Refining a minibinder against the sulfur acceptor for SufS

The binder covered a mostly helical surface of the sulfur acceptor for SufS cysteine desulfurase from Candidatus Karelsulcia muelleri. On this surface, leucines, isoleucines and tyrosines lay among many positively charged side chains. All structures and outcomes described here were computational predictions, and none came from an assay.

Target sequence: MKTLLKKEQRTLILLYYLKKKKILYNYLITLGNKINFYKPKFINKKNILNGCKSQLWLGFLYKKRKIYVFSYSNSILIMGFSFLITKIYSNNFPIDIINHKTSLSYNSLLSELFSYNRTNTIKFILNKIKQEALKYLI

Starting binder, 68 residues: MDEKQVSKLIEKMINLGFDFIIEEDDDDDDNEEKKKEVLEELRKIADKIGTKDAMEIYNFFEKLILED

Structure prediction before any mutation:
Amino acid sequence: MKTLLKKEQRTLILLYYLKKKKILYNYLITLGNKINFYKPKFINKKNILNGCKSQLWLGFLYKKRKIYVFSYSNSILIMGFSFLITKIYSNNFPIDIINHKTSLSYNSLLSELFSYNRTNTIKFILNKIKQEALKYLI
Amino acid sequence: MDEKQVSKLIEKMINLGFDFIIEEDDDDDDNEEKKKEVLEELRKIADKIGTKDAMEIYNFFEKLILED
């Protein structure tokens, strides 16, 4: 019942709290390592995001008219972060994904995390998710 | 309990609360019971640590989990 907007807002509240406690990177690394226990079957060249310096794969499942998003990365930090994005966007109707006006792309905390050593990973992930959602709009 | 043990328990609290919120499923019939269970576990850890900082962490998660 939580909307995409609400899940995004709660995730941002949590991330700011972790930054305030000075453990944001530690949490993202811990999360990435925990998620890395099972390697997804969507690791192939069709699912790789072009333009990312780190290798990042996105997988999608469309079930009961909702989209579910999965990710994998050889960067533990990106693995942890992309997992949070997948949890925000999973279990949503395609139309809700397409209409969502994200604040993630403009968030200064997330910009600082990735802006110097990585391409616009956030924008690439979000663009791919919306492209996938468009496939199911008919 | 030494500083390293306290730090590990604080990290456990934060991971437990954060993971619940990120993975929460409002459509799960057991969601309200799961909220109660995570808050009870968070409180148990905070009481074991016994510091003001541990209680602040508990209060943060309690507010966020119950806010809806």

The binder's first helix set Ile14, Phe18, Ile21 and Ile22 against the target, while its third helix supplied Phe60 and Leu64. An acidic loop after the first helix reached the target's N-terminus. Each round changed the best design so far, called the parent, and was judged against it.

The first round tried D19N+L64E, under which interaction with the target was predicted to be strongly disfavoured. No reliable binding pose emerged. In the parent, Asp19 had hydrogen-bonded to the target's Tyr27 and formed a salt bridge with its Lys34, while Leu64 had rested on the target's Ile13 and Leu14. Asparagine cannot form a salt bridge and glutamate suits a nonpolar surface poorly, so either change could have been responsible.

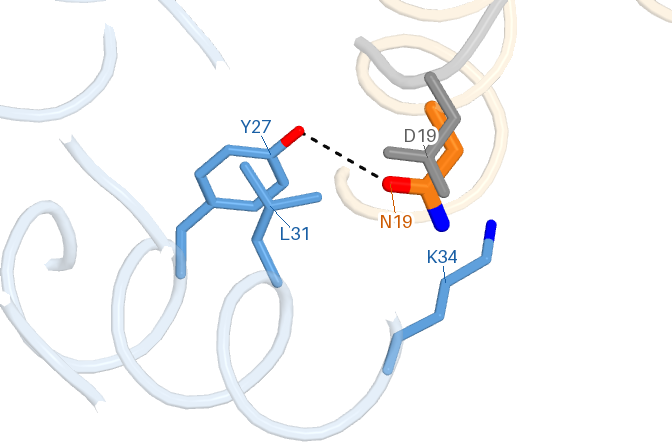
D19N near the target's Tyr27, Leu31 and Lys34, with the old side chain in gray, the new one in orange and target residues in blue. Throughout, dashed lines are the polar contacts of just the one model drawn; some don't hold up in repeat predictions, and the text doesn't count them.

Variant E11N+I21V was predicted to be affinity-enhancing and became the parent. Binder position 11 made no lasting contact before or after. The smaller Val21 still packed on the target's Arg10 and Leu14, and its backbone gained a hydrogen bond to Arg10. The backbone of binder Leu64 also bonded to Arg10, and binder Phe61 reached Leu14. A closer fit may have helped, though neither change was tested alone.

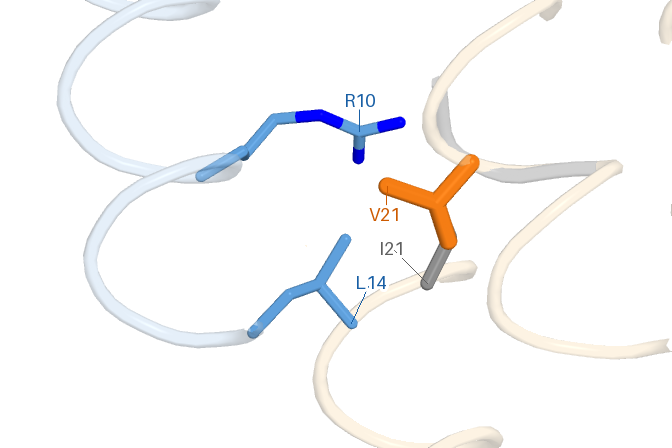
I21V beside the target's Arg10 and Leu14.

With F60D+L64A, the interface was expected to bind far worse, and the binder could not be placed with confidence. On the third helix, Phe60 had covered the target's Ile13, Leu14 and Tyr17, with Leu64 sharing the first two. A short charged residue and a methyl group probably left too little nonpolar surface to cover this patch.

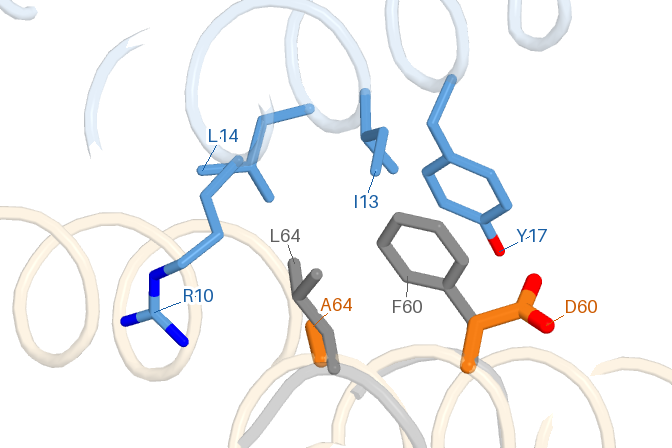
F60D+L64A laid onto the parent's pose, with the target's Arg10, Ile13, Leu14 and Tyr17.

Under E23K+E24D+L64S, predicted interaction was heavily disfavoured, again without a trustworthy pose. Binder Glu23 had only grazed the target's Lys87, but Glu24 in the loop had formed salt bridges with the target's Lys2 and Arg10. The variant put a positive charge near a lysine, shortened an acid and made position 64 small and polar, three plausible costs that could not be separated.

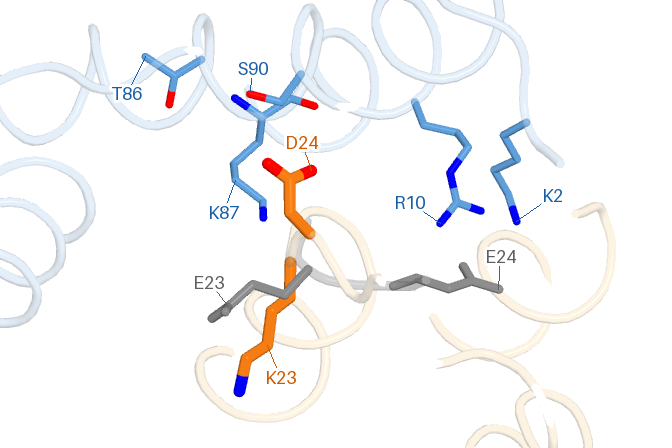
E24D and E23K laid onto the parent's pose, near the target's Lys2, Arg10 and Lys87.

F18N+D27E+E56Q came out as sharply affinity-lowering in the model, with no dependable pose. Binder Phe18 had nestled among the target's Leu14, Leu15, Leu18, Tyr27 and Leu84, a hydrophobic setting ill suited to asparagine. Glutamine at binder position 56 also removed the charge that had paired with the target's Lys21. D27E kept the charge that had paired with the target's Lys66.

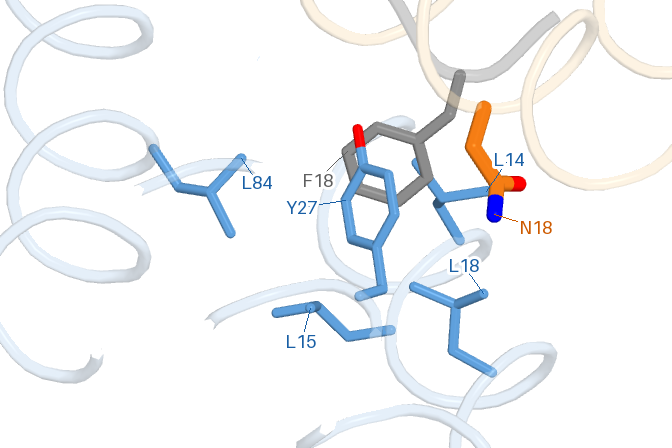
F18N among the target's Leu14, Leu15, Leu18, Tyr27 and Leu84.

For F18Y+D27Y+F60V, computed binding was much worse. The binder shifted, and its Tyr18 hydrogen-bonded to the target's Thr11 while losing the phenylalanine's contacts with Leu15, Leu18 and Tyr27. Of the target patch once covered by Phe60, Val60 reached only Tyr17. Binder position 27 and Asp19 both lost their salt bridges. The new contacts apparently did not make up for these losses.

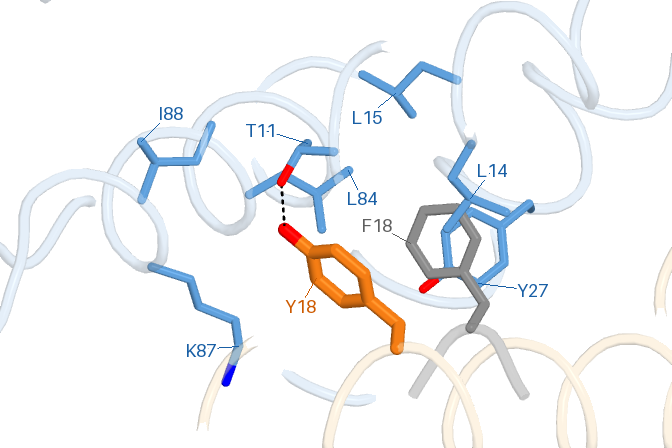
F18Y with the target's Thr11, Leu14, Tyr27, Leu84 and Lys87.

Under D25Q+I65Q, the prediction turned strongly against the interaction. Both binder positions had been marginal. Gln25 now leaned on the target's Lys7, and Gln65, like the isoleucine, only brushed the target's Arg10. Binder Asp26 gained salt bridges, but Val21 lost hold of Arg10 and Ile22 left the target's Thr11. These mixed exchanges did not readily explain so large a drop.

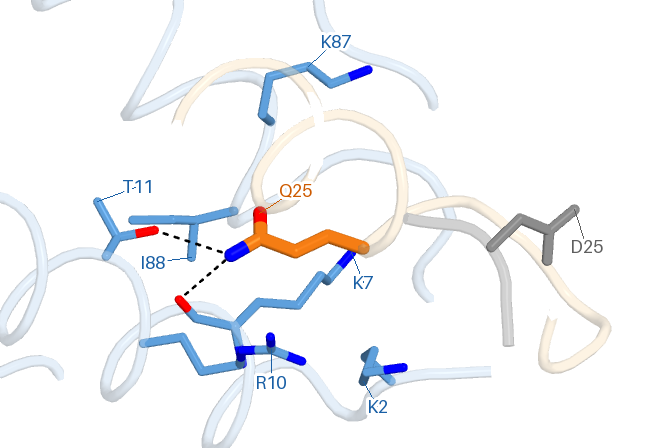
D25Q near the target's Lys2, Lys7 and Arg10, with the old binder laid onto the new pose.

Variant F18Q+E56D was modelled as greatly affinity-lowering. In a shifted pose, binder Gln18 hydrogen-bonded to the target's Tyr27 but packed only on Leu14. Binder Asp56 kept the salt bridge to the target's Lys21 and lost the glutamate's contacts with Tyr17. One hydrogen bond was probably poor compensation for the broad packing of an aromatic ring.

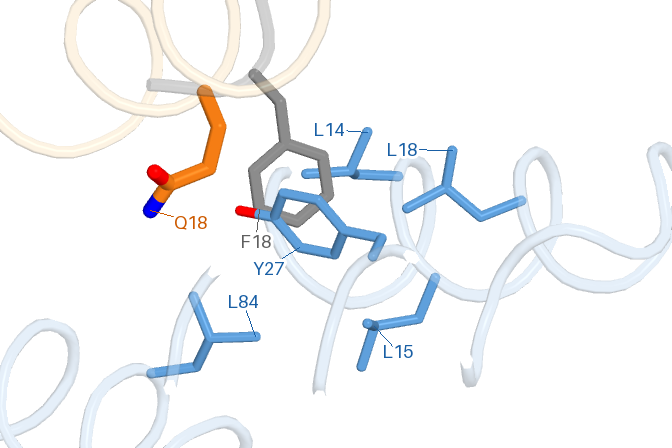
F18Q with the target's Leu14, Leu15, Leu18, Tyr27 and Leu84.

The F18Y+D19P+E67N interface was predicted to bind far worse. The binder moved, leaving its Tyr18 on the target's Leu14 alone. Pro19 gave up the aspartate's bonds to the target's Tyr27 and Lys34, and Asn67 lost a salt bridge to the target's Lys6. Proline lacks the backbone hydrogen that helps hold a helix together, so it may also have distorted the first helix.

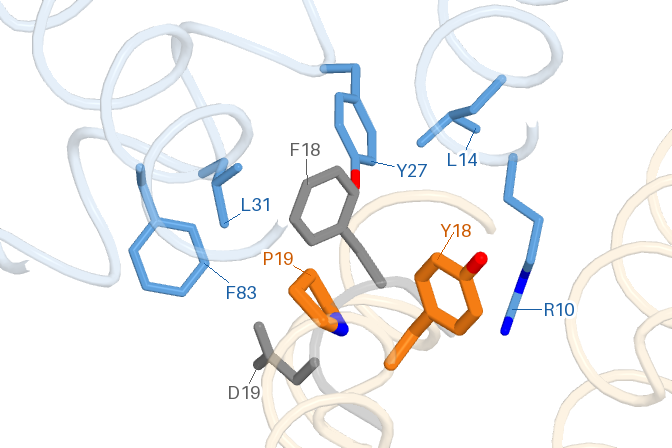
F18Y+D19P near the target's Leu14, Tyr27, Leu31 and Phe83, with the old binder laid onto the new pose.

Under I14P+F18L+L64W, interaction was computed to be disfavoured. The first helix settled differently, with binder Pro14 moving from the target's Ile23 to Thr30, Leu31 and Lys34, and binder Leu18 meeting the target's Lys34 and Phe83. Binder Trp64 lay on the target's Arg10 and Leu14 but no longer on Ile13. The new side chains all found partners, though the arrangement abandoned the leucine cluster that had held Phe18.

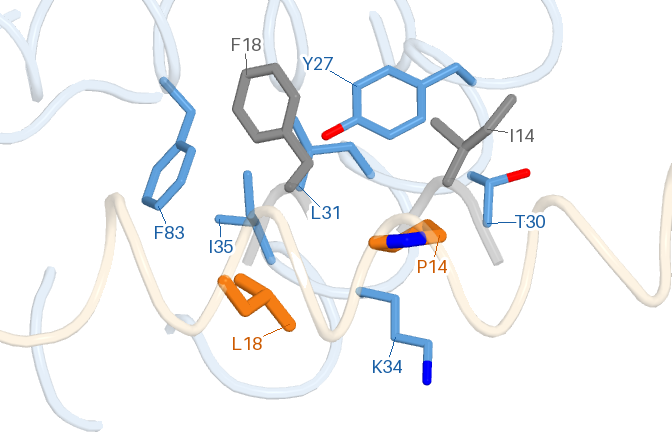
F18L+I14P near the target's Thr30, Leu31, Lys34 and Phe83, with the old binder laid onto the new pose.

D26S+F60Y was scored as severely affinity-lowering in the prediction and yielded no convincing pose. Serine removed the loop charge that had paired with the target's Lys2. Tyrosine added just a hydroxyl to the ring lying on the target's Ile13, Leu14 and Tyr17, but a buried hydroxyl needs both room and a bonding partner. Either change might have mattered.

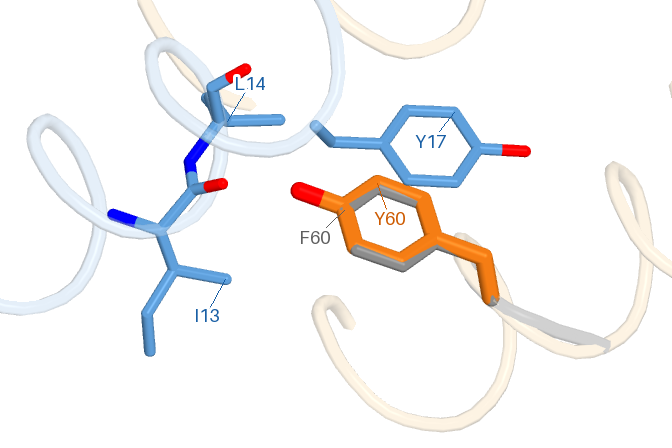
F60Y laid onto the parent's pose, with the target's Ile13, Leu14 and Tyr17.

For E23D+L64N+D68V, modelled binding was much poorer, and the binder's placement was uncertain. Glu23 had been peripheral, and the terminal Asp68 had bonded to the target's Lys6 through its backbone, which valine retains. The likeliest cost was therefore polar Asn64 facing the target's Ile13 and Leu14, although an acid was also lost beside a basic surface.

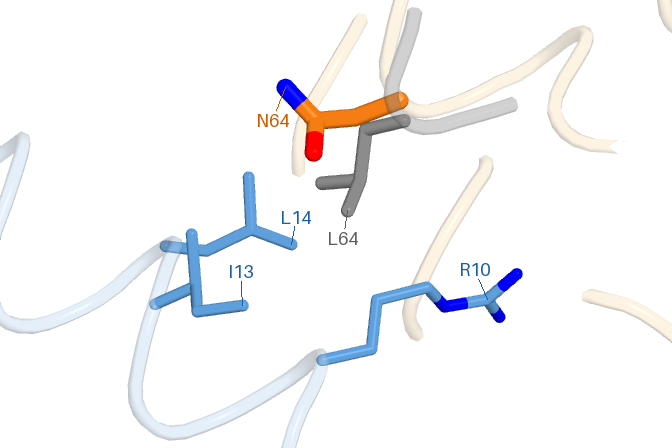
L64N with the target's Arg10, Ile13 and Leu14.

Under N15L+V21I+E67N, interaction was predicted to be favoured, and this variant became the parent. Binder Leu15 kept the asparagine's contact with the target's Tyr27 and added Lys34, whose long carbon chain can accept hydrophobic packing. The restored Ile21 packed only on the target's Arg10, and Asn67 lost the salt bridge to the target's Lys6.

The pose also shifted. Binder Asn11 now hydrogen-bonded to the target's Thr30, binder Ile14 reached the target's Leu18, and binder Phe18 moved off Leu18 and Tyr27. Better seating of the first helix was a plausible explanation, but no single change could be credited.

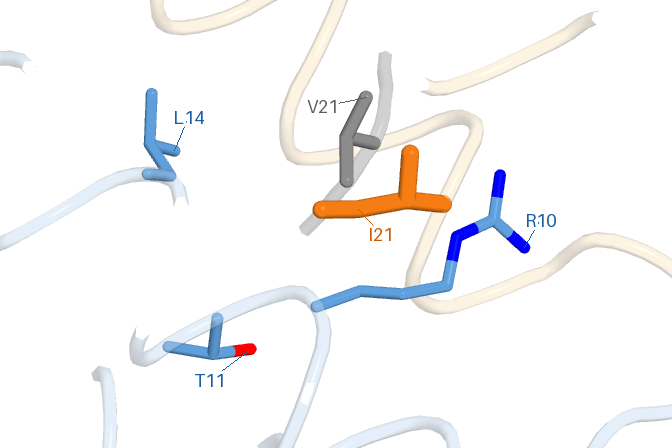
V21I beside the target's Arg10, Thr11 and Leu14.

Variant E24T+N31K was predicted to be affinity-lowering. Binder Thr24 kept a backbone hydrogen bond to the target's Lys2 but lost the glutamate's salt bridge to Arg10. On the binder's second helix, Lys31 replaced a residue with no lasting contact and brought a positive charge near the target's Lys6. Both changes probably weakened the electrostatic match.

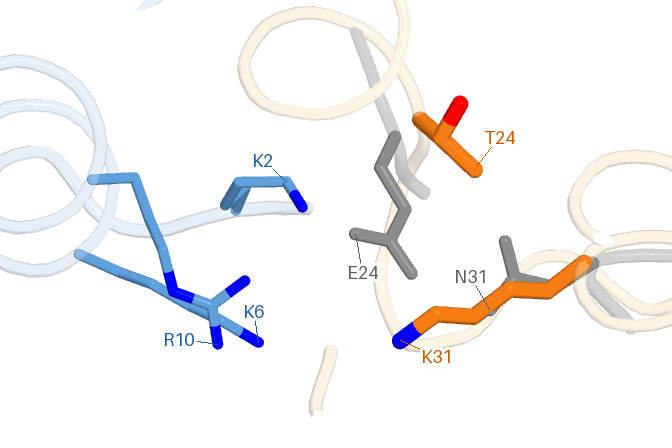
E24T+N31K near the target's Lys2, Lys6 and Arg10.

With L15F+F60Y+L64W, the interface was expected to bind far worse, and no credible pose was found. Binder Leu15 had lain on the target's Tyr27 and Lys34, while Phe60 and Leu64 had shared the target's Ile13. All three replacements were larger and may have crowded the interface. This was also the second steep predicted fall involving F60Y.

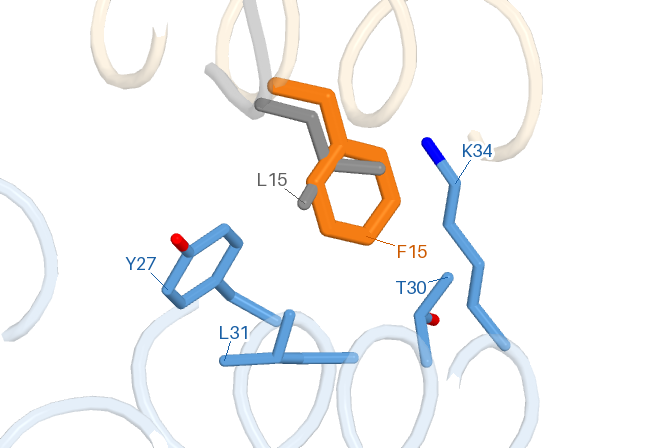
L15F with the target's Tyr27, Thr30, Leu31 and Lys34.

Under E24T+E56D, computed interaction was disfavoured. Binder Thr24 lost its hold on the target's Lys2 and only skimmed Arg10. Binder Asp56 still paired with the target's Lys21, but its backbone bond to Tyr17 was gone. Two setbacks with E24T suggested that the long acid at position 24 mattered, although it was never changed alone.

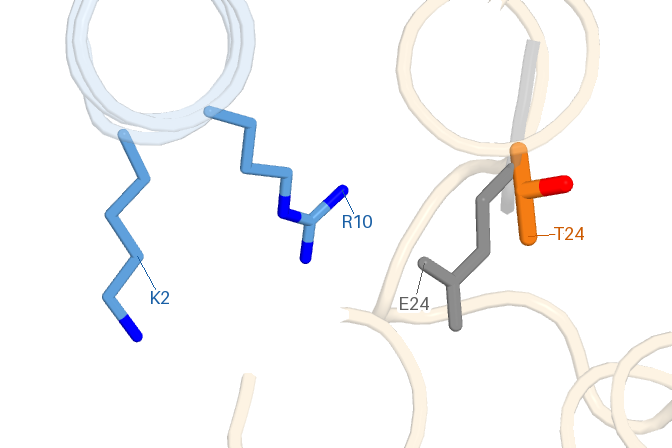
E24T near the target's Lys2 and Arg10.

D2S+E56D+L64M was modelled as affinity-lowering. Binder position 2 made no persistent contact in either form, and Asp56 again kept only its salt bridge to the target's Lys21. Binder Met64 held the target's Ile13 but lost Arg10, while binder Ile22 slipped off the target's Ile88. Methionine preserved nonpolar character, yet seemed to cover less of the site than leucine.

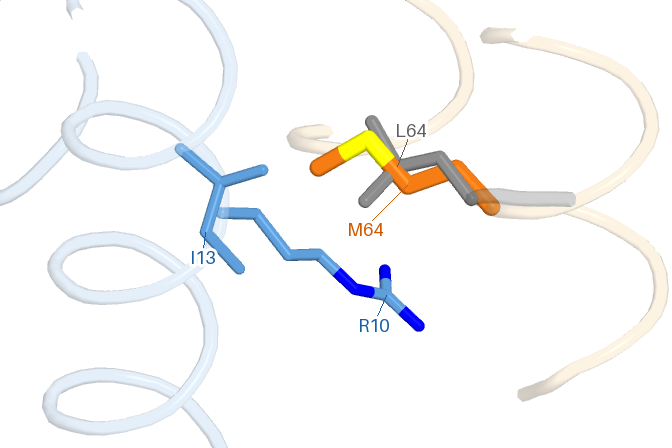
L64M beside the target's Arg10 and Ile13.

For I21V+E24R+L64S, predicted binding was far worse. Binder Val21 still packed on the target's Arg10, but Arg24 now put a like charge beside that residue, and Ser64 made no steady contact. Valine at 21 had been part of an earlier improvement, so the charge reversal and the loss of leucine were the likelier causes.

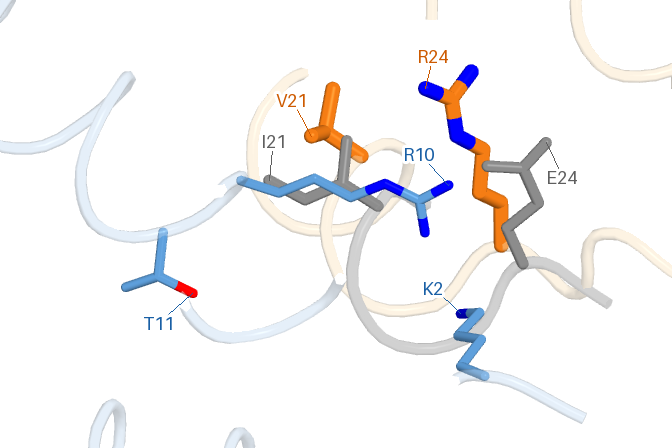
E24R+I21V near the target's Lys2, Arg10 and Thr11.

Under I10M+I21E+I22W, interaction was predicted to be strongly disfavoured, and no pose could be trusted. Binder Ile10 had scarcely met the target's Ile23. Binder Ile21 had packed on the target's Arg10, and Ile22 had sat among the target's Lys7, Lys87 and Ile88. Glutamate might in principle pair with arginine, but it replaced a nonpolar contact, and tryptophan may have been too bulky next to it.

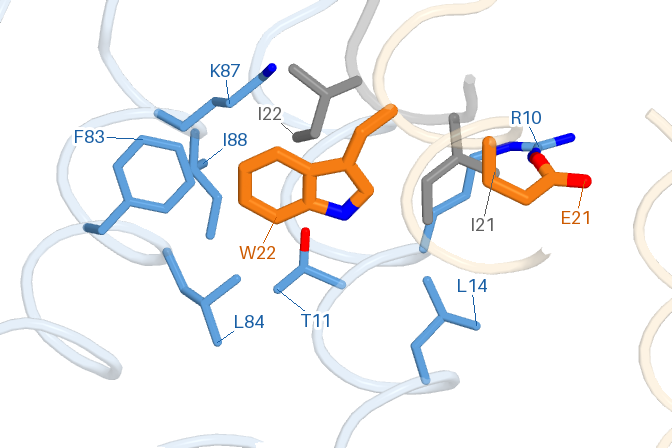
I22W+I21E with the target's Arg10, Thr11, Leu14, Lys87 and Ile88.

The best design overall came from the N15L+V21I+E67N round. Because position 21 had returned to isoleucine, it differed from the start by E11N+N15L+E67N. It was predicted to bind far better than the starting binder, with a confidently modelled interface.

Final sequence: MDEKQVSKLINKMILLGFDFIIEEDDDDDDNEEKKKEVLEELRKIADKIGTKDAMEIYNFFEKLILND

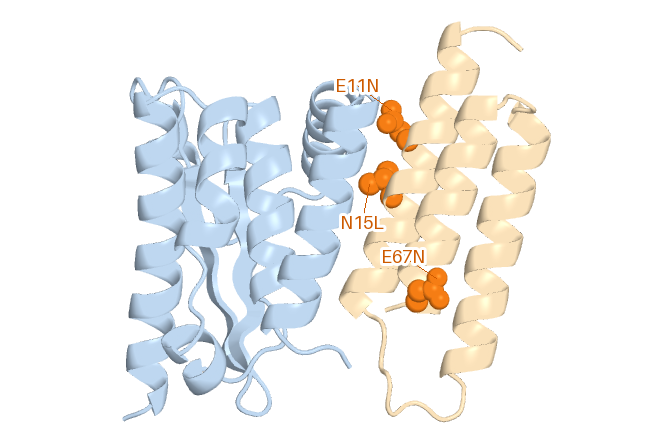
The whole final complex, with the target in pale blue, the binder in pale orange and the side chains that differ from the start as orange spheres.

Taken together, the predictions favoured a hydrophobic centre built around the target's Leu14. On the binder's first helix, this meant Phe18 against the target's Thr11, Leu14, Leu84 and Lys87, supported by aliphatic side chains at 14, 15 and 22 and by isoleucine or valine at 21. Asn11 added a hydrogen bond to the target's Thr30. On the third helix, it meant Phe60 over the target's Ile13, Leu14 and Tyr17, and Leu64 against Arg10 and Ile13. Every variant that replaced binder position 18, 60 or 64 fared worse, although each carried other changes too.

Around that centre, the predictions favoured acids facing the target's positive charges. Binder Glu24, Asp26 and Asp68 served the target's Lys2 and Arg10, binder Glu23 met Lys87, and binder Asp53 and Glu56 met Lys21. They argued against small, polar or much bulkier residues at the main hydrophobic positions, hydroxyls on Phe18 or Phe60, proline in the first helix, and positive charges near the target's Lys6 and Arg10.